# Nanobody design against a DUF6477 family protein from Planktomarina

Target sequence: MRHIELRLNTLKRPKLMLEAARNGLASYDPSRHLPGLLGGSLHRSKTGQLDCLLDIEETYNRLRKEKRAEYSPARHIRYLIAILAEYSSLKKT

Starting nanobody, numbered sequentially along the chain: EVQLVESGGGLVQTGDSLRLSCAASGSSGLILLMAWFRQAPGKQRELVARVTFVGRTSYADFAKVRFTISRDTAKQTVYLQMSSLRPEDTAVYYCAVIDEWDFYWGQGTQVTVSS

The predicted pose of the binder on its target:
């Protein structure tokens, strides 16, 4: 938990990307969307899933900053949506 | 489609070292993450370690001191260096990969550590 909170608190991304991610929360369904982001049962714990999402999101942010042709803003935003939603879910416990 | 070729498993004695390798081929995009999992008989599959495209690593608690994950991006190959092996490390070790499209498992390689 403390590790995850630190990673989230130091997350610096463009405001428009974060706004798009927050707007996507209403349509997010972990049973439908999370398997495609993490490959099914890559991790069993919510803390582990969130840590993995953060690792992959970091890769997308690197691609964005380097202006790589492989970069997809839509996929990057999907990871940000999942991170926000899963962190919110984890806090409820 | 990503194809995973694992190697390096086998029978070793307590205290030995062993290096597992997994080569990935056939990805049409970037490989975002490569990982090792293990599953002992009758137990749940558990993460051992993972490494991302940018080089960030993460380890399970039992692996942090004794195991090292690394990646050769040019060869699209992930390694797991295991040292000070114990009988409780006996398991099938699975390579796993996430590319831009999907998630893939290898068939696994058996590691057996005898007393």
């Amino acid at each position: 938990m403390r590790h995850i909170e630190l990673r989230l608190n130091t997350l610096k991304r463009p405001k428009l990307m974060l706004e798009a991610a927050r707007n996507g929360l209403a349509s997010y369904d972990p049973s439908r969307h999370l398997p495609g982001l993490l490959g099914g049962s890559l991790h069993r714990s919510k803390t582990g899933q969130l840590d993995c999402l953060l690792d992959i999101e970091e890769t997308y942010n690197r691609l964005r900053k380097e202006k790589r042709a492989e970069y997809s803003p839509a996929r990057h935003i999907r990871y940000l949506i999942a991170i926000l939603a899963e962190y919110s879910s984890l806090k409820k416990t | 489609e990503v194809q995973l070729v694992e190697s390096g498993g086998g029978l070793v004695q307590t205290g030995d070292s062993l290096r597992l390798s997994c080569a990935a081929s056939g990805s049409s995009g970037l490989i975002l993450l490569m990982a090792w999992f293990r599953q002992a008989p009758g137990k749940q599959r558990e993460l051992v370690a993972r490494v991302t495209f940018v080089g960030r690593t993460s380890y399970a608690d039992f692996a942090k001191v004794r195991f090292t994950i690394s990646r050769d991006t040019a060869k699209q190959t992930v390694y797991l260096q295991m040292s000070s092996l114990r009988p409780e490390d006996t398991a099938v070790y699975y390579c796993a990969v996430i590319d831009e499209w999907d998630f893939y498992w290898g068939q696994g390689t058996q590691v057996t550590v005898s007393s």

All structures and binding outcomes here were computed by a structure prediction model, and none was measured experimentally.

## The CDR loops and the target helix around Asp55

Introduced into the starting binder, Thr52Tyr/Phe103Arg gave a far lower predicted affinity. In CDR2, Thr52 had rested on target Asp55, while Phe103 in CDR3 had covered target Gly39 and Leu42. The variant could not be placed reliably, perhaps because of the added bulk or the charge beside a nonpolar patch.

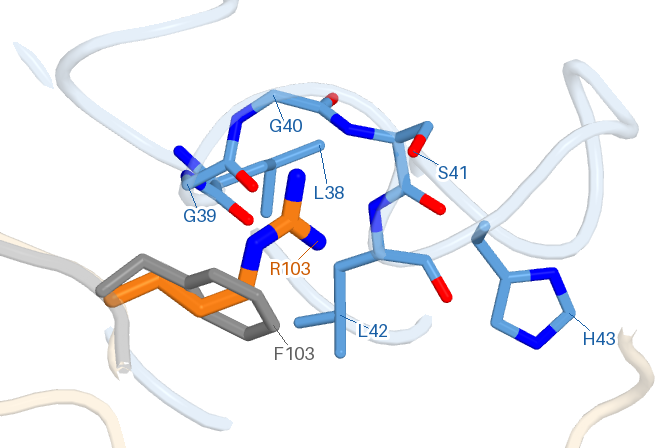
Phe103Arg overlaid on the earlier pose near target Gly39 and Leu42, with the old side chain gray, the new one orange and target residues blue. In every panel, a dashed line is a polar contact in that particular model; the text follows the consensus of the predictions, so the two can differ.

The binder carrying Leu32Met/Arg50Asn fell far below the baseline in modelled binding. Leu32 in CDR1 had lain against target Ile56 and Tyr60, and Arg50 in CDR2 had formed salt bridges with target Asp51 and Asp55. No dependable complex emerged. Short, neutral asparagine cannot replace those bridges, although the methionine may also have contributed.

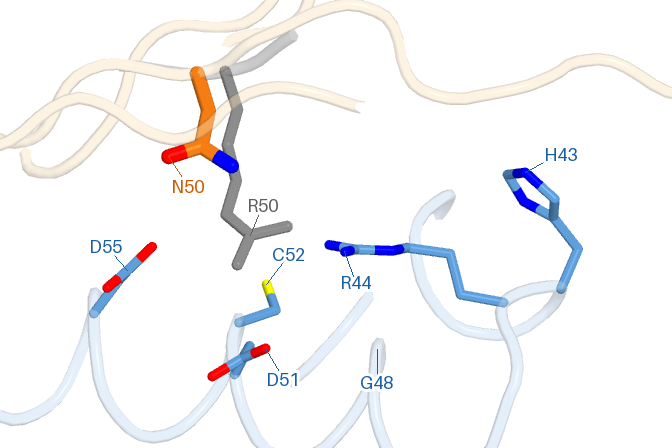
Arg50Asn with target Asp51, Cys52 and Asp55.

Leu33Tyr/Thr52Ser was expected to weaken the complex greatly. Leu33 in CDR1 had contacted target Ile56, and Thr52 target Asp55. The variant's position was uncertain, so crowding by tyrosine could not be separated from loss of the threonine methyl.

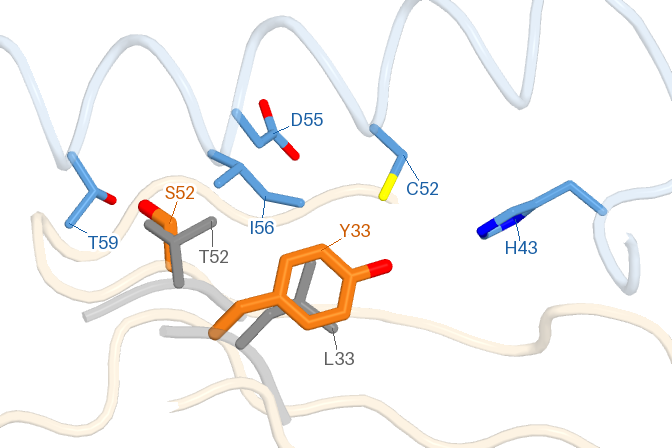
Leu33Tyr/Thr52Ser with target Cys52, Asp55 and Ile56.

Val54Leu improved predicted binding greatly and became the baseline. Both side chains at this CDR2 position met target Glu58, Thr59 and Arg62, but the longer leucine probably fitted their nonpolar portions better. Elsewhere, binder Glu100 gained a hydrogen bond to target Tyr60, while binder Leu30 and Arg56 lost packing against target Leu63 and Glu58, respectively.

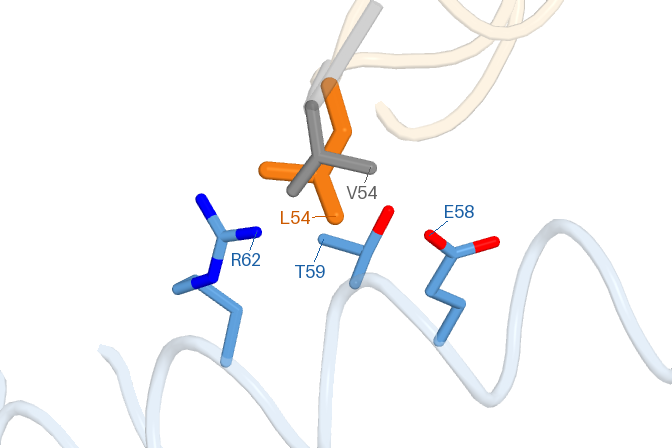
Val54Leu with target Glu58, Thr59 and Arg62.

With Arg56Phe, the computed affinity dropped sharply. Although this CDR2 arginine sat near the like charge of target Arg7, it had formed salt bridges with target Asp55 and Glu58. The phenylalanine variant found no convincing binding mode, suggesting that the attraction to this acidic surface outweighed the repulsion.

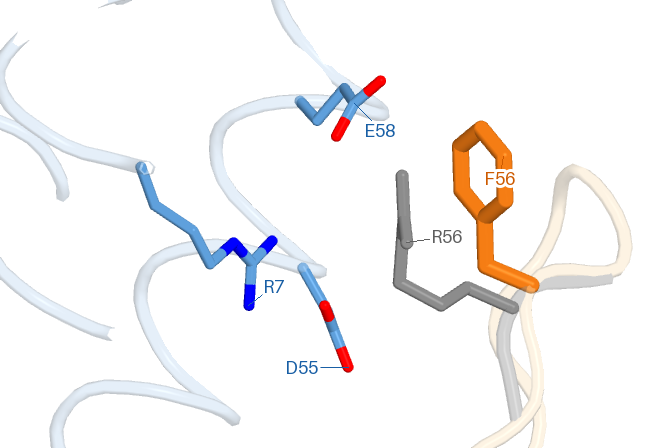
Arg56Phe with target Arg7, Asp55 and Glu58.

## The Tyr60 and Arg75 side and the neighboring helix face

The Leu32Val/Glu100Ile variant badly underperformed the baseline in predicted binding. The shorter Val32 kept target Ile56 but exchanged Tyr60 for Thr59. In CDR3, Ile100 touched target Glu70 and made backbone hydrogen bonds to Tyr60 and Arg75, but lacked the glutamate's salt bridge to Arg75. Either loss could have mattered, and the return of binder Leu30 to target Leu63 did not compensate.

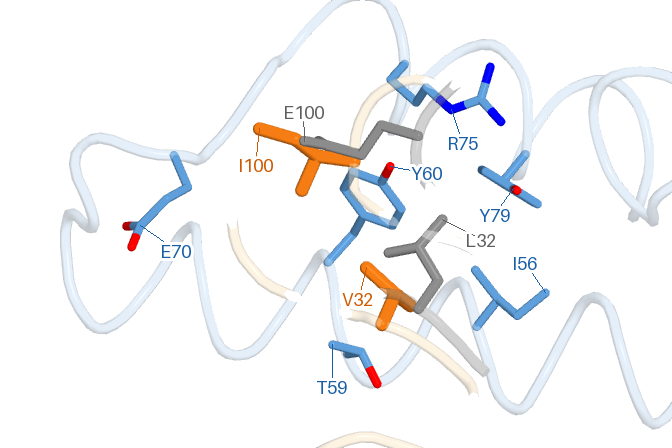
Leu32Val/Glu100Ile with target Ile56, Thr59, Tyr60, Glu70 and Arg75.

Leu54Pro/Trp101Asp was predicted to leave a much weaker complex. Leu54 had covered target Glu58, Thr59 and Arg62, whereas Trp101 in CDR3 had only grazed target Arg75. With the binding mode unresolved, proline's short reach and backbone constraint were plausible but unproven causes.

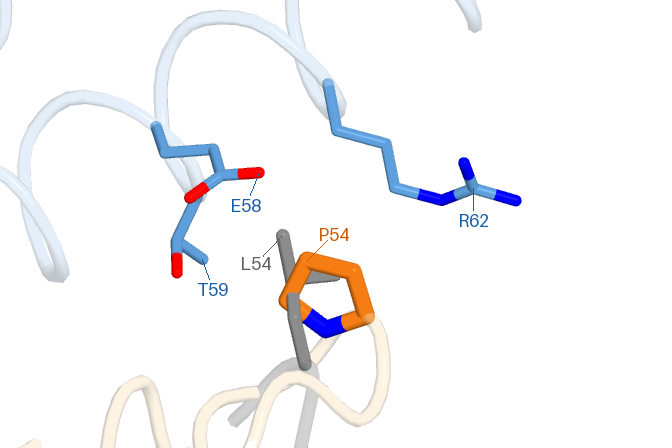
Leu54Pro with target Glu58, Thr59 and Arg62.

Leu30Arg/Arg56Met severely worsened modelled binding. Leu30 in CDR1 had only brushed target Thr59 and Leu63, but Arg56 had paired with target Asp55 and Glu58. The variant did not dock reliably. As with phenylalanine, removal of the charge at binder position 56 was a likely contributor.

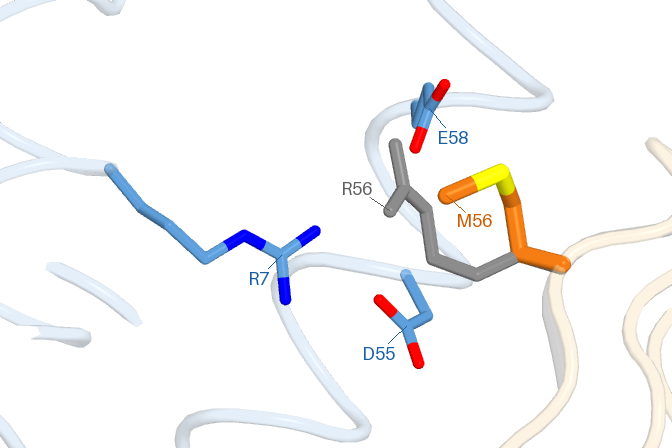
Arg56Met overlaid on the earlier pose with target Arg7, Asp55 and Glu58.

On its own, Thr52Gln gave a greatly reduced predicted affinity. Threonine had sat against target Asp55, and no trustworthy complex formed with glutamine. Since both are polar and uncharged, the result suggested too little room for a longer side chain.

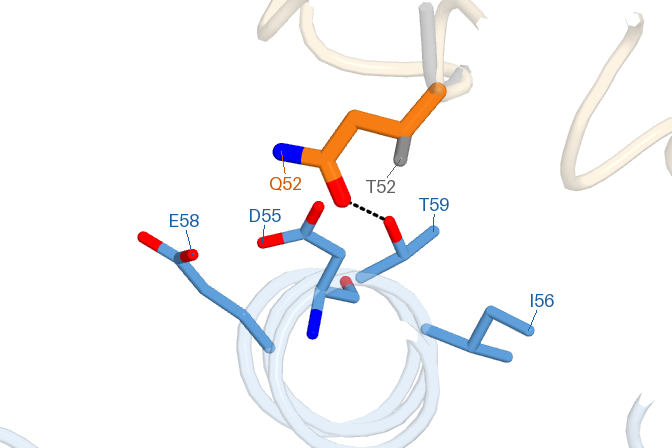
Thr52Gln with target Asp55, Ile56 and Thr59.

## The Leu38 to Leu42 patch and the Ile56 surface

The binder with Ile98Ser/Phe103Leu trailed the baseline in computed binding. Both original CDR3 residues had contacted target Leu38. Ser98 merely skimmed target Gly39, and Leu103 kept Gly39 but lost Leu38. The smaller pair presumably buried less hydrophobic surface.

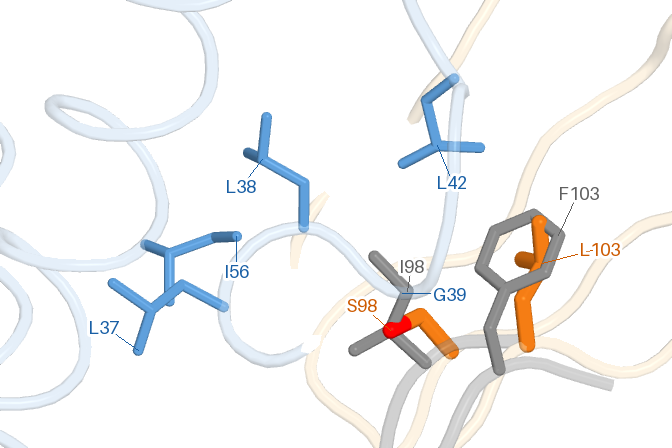
Ile98Ser/Phe103Leu with target Leu38, Gly39 and Leu42.

Leu33Phe was expected to destabilize the complex severely. Leu33 had lain between target Leu42 and Ile56, and the variant had no settled orientation. Phenylalanine is also hydrophobic, so the ring's size or shape was the likely obstacle, consistent with the earlier tyrosine variant.

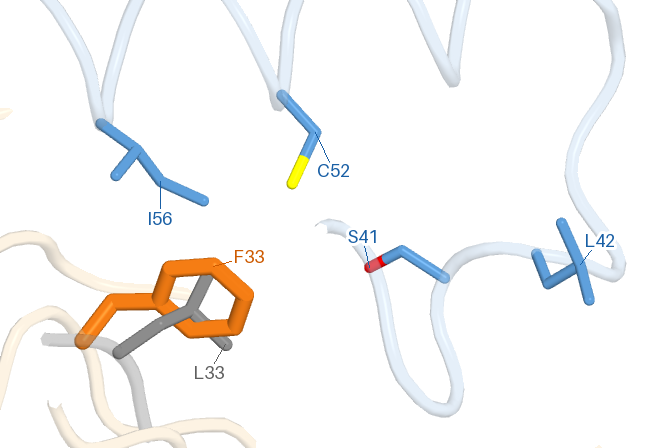
Leu33Phe with target Leu42, Cys52 and Ile56.

Leu30Ser/Phe103Leu made predicted binding much worse. Leu30 had been in marginal contact with target Thr59 and Leu63, and Phe103 had covered target Leu38 and Gly39. No reliable placement resulted. Leu103 had allowed one earlier, so Leu30 may have mattered in a way its contacts did not explain.

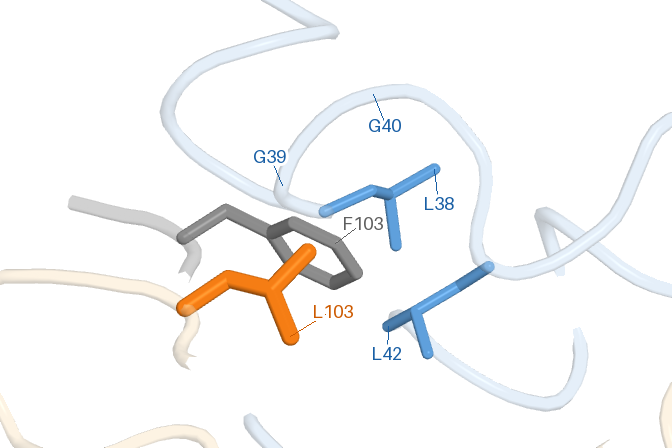
Phe103Leu with target Leu38, Gly39 and Leu42.

Together, Thr52Lys/Glu100Arg cut the modelled affinity drastically. Thr52 had touched target Asp55, and Glu100 had engaged target Tyr60 and Arg75. The complex was left undefined. Lysine might have been too long despite the nearby acid, and Arg100 would have faced a like charge.

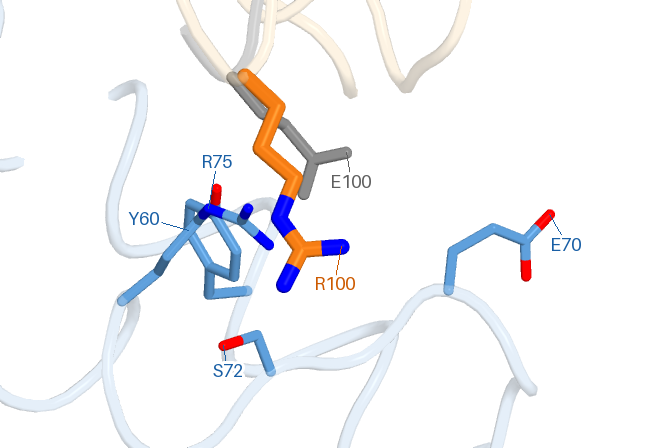
Glu100Arg overlaid on the earlier pose with target Tyr60, Glu70 and Arg75.

The Leu32Gly variant was predicted to bind far less well than the baseline, and could not be positioned with confidence. Glycine removed the side chain that had spanned target Ile56 and Tyr60, probably leaving a gap and loosening CDR1.

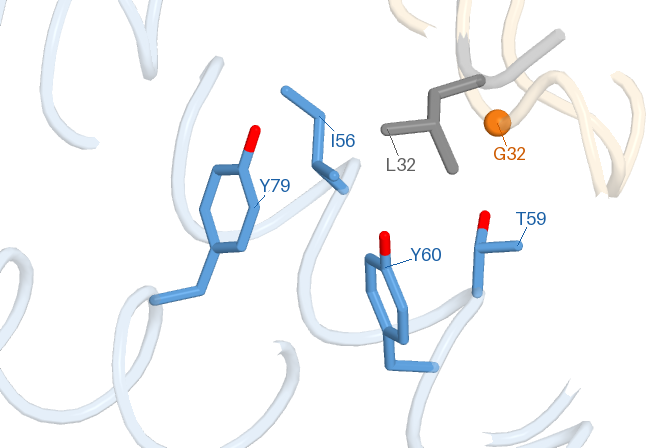
Leu32Gly with target Ile56, Thr59 and Tyr60.

## CDR2 against Asp55 and Thr59

Thr52Ser/Phe53Leu was expected to strengthen the complex and was carried forward. Ser52 only lightly touched target Asp55 and Thr59, while Leu53 kept the phenylalanine's contact with Thr59. Binder Leu30 reached target Glu70, and binder Arg56 regained packing on target Glu58 but lost its salt bridge to Asp55. The smaller pair may have let CDR2 settle better, though neither mutation could be credited alone. Serine's success here implicated tyrosine in the earlier Leu33Tyr/Thr52Ser result.

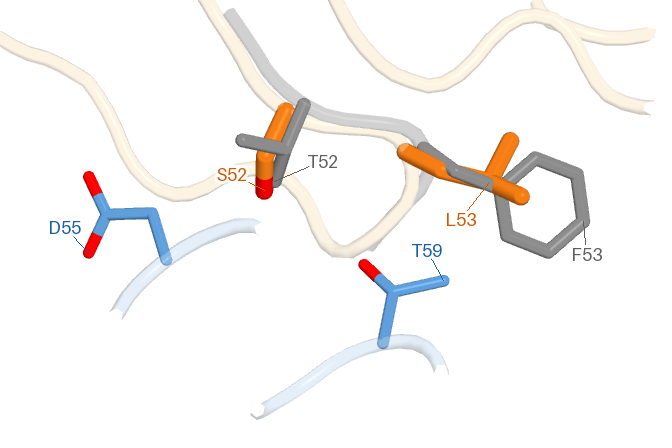
Thr52Ser/Phe53Leu with target Asp55 and Thr59.

Leu54Thr/Glu100Gln worsened computed binding greatly. Thr54 retained target Thr59 and Arg62 but no longer reached Glu58. Gln100 touched target Glu70 and kept a backbone hydrogen bond to Arg75, yet lost the Arg75 salt bridge and the Tyr60 hydrogen bond. Both reach and charge probably counted.

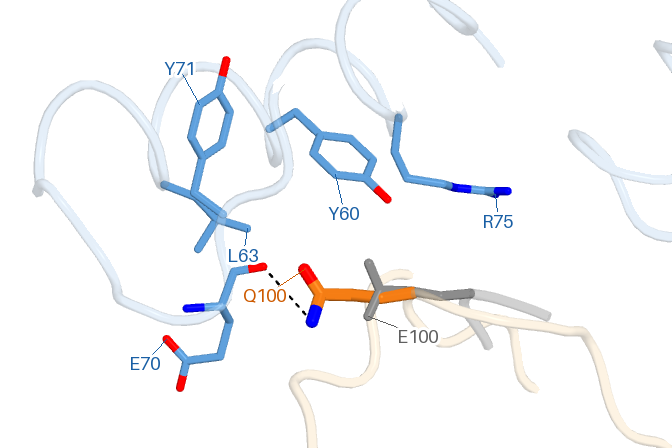
Glu100Gln with target Tyr60, Glu70 and Arg75.

Introducing Ser52Val/Ile98Ser gave a much lower predicted affinity. Val52 pressed on target Asp55, which serine had only brushed, and Ser98 gave up target Leu38 without finding a stable partner. Binder Leu33 also shifted from target Ile56 to Leu42. Crowding at the aspartate and lost hydrophobic contact were both plausible causes.

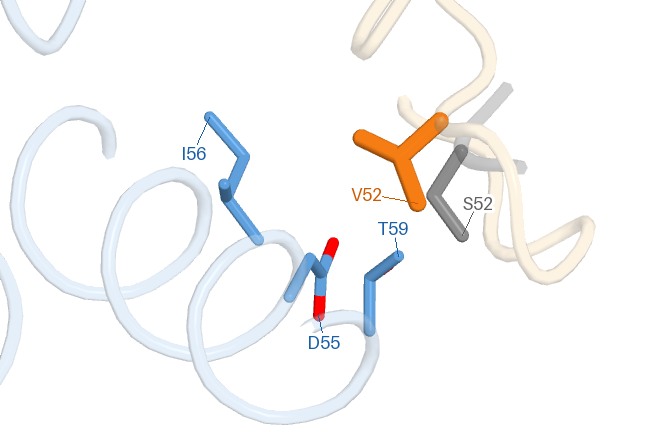
Ser52Val with target Asp55, Ile56 and Thr59.

## The surface between Leu42 and Cys52

The binder carrying Leu33Ile/Ile98Leu outperformed the baseline in modelled binding and replaced it. Ile33 kept target Cys52 and Ile56 and added Leu42, while Leu98 stayed on target Leu38. The binder's framework Trp105 also gained contact with target Ser41. These swaps changed branching without changing size, suggesting a better fit from the pair.

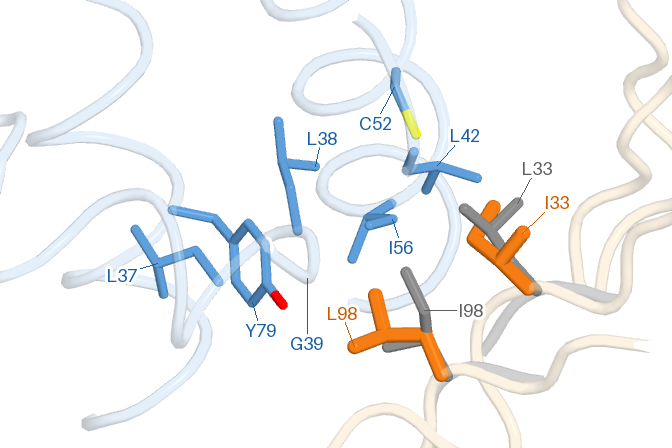
Leu33Ile/Ile98Leu with target Leu38, Leu42, Cys52 and Ile56.

Ile33Asn/Phe103Val was predicted to weaken the complex greatly, and gave no credible docking. Ile33 had contacted target Leu42, Cys52 and Ile56, and Phe103 target Gly39 and Leu42. A polar amide and a much smaller valine probably left this largely nonpolar surface poorly covered.

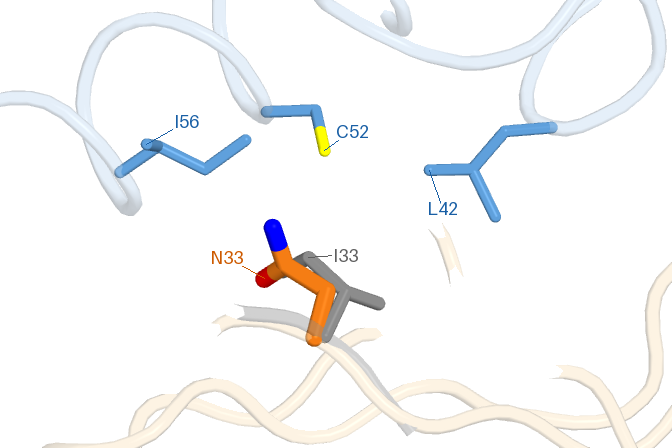
Ile33Asn overlaid on the earlier pose with target Leu42, Cys52 and Ile56.

## The complete interface

The best design combined Leu33Ile/Thr52Ser/Phe53Leu/Val54Leu/Ile98Leu. It had a confidently modelled interface and was predicted to bind far better than the starting nanobody.

Final sequence: EVQLVESGGGLVQTGDSLRLSCAASGSSGLILIMAWFRQAPGKQRELVARVSLLGRTSYADFAKVRFTISRDTAKQTVYLQMSSLRPEDTAVYYCAVLDEWDFYWGQGTQVTVSS

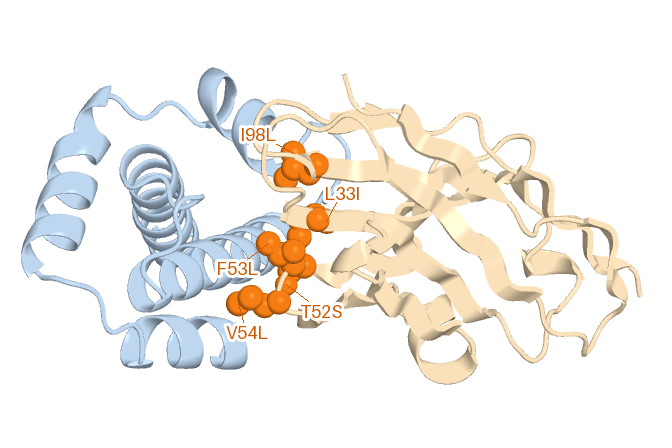
The final complex, with the target pale blue, the binder pale orange and side chains that differ from the start as orange spheres.

The predictions favored aliphatic side chains on the target's nonpolar surface: binder Leu32 on Ile56 and Tyr60, Ile33 among Leu42, Cys52 and Ile56, and Leu98 on Leu38. The larger Phe103 was favored over target Gly39 and Leu42. In CDR2, they favored small Ser52 together with Leu53 near target Thr59 and, most clearly, Leu54 across target Glu58, Thr59 and Arg62.

Complementary charges accompanied this packing. Binder Arg50 paired with target Asp51 and Asp55, Arg56 with target Glu58, and Glu100 with target Arg75 while also hydrogen bonding to Tyr60. Of these, only Arg56 was tested alone.

The predictions disfavored rings at binder position 33, anything larger than threonine at 52, smaller side chains at 32, 54, 98 or 103, and removal of those charges, though much of that evidence came from paired mutations. Every gain came from modest reshaping of uncharged side chains already at the interface.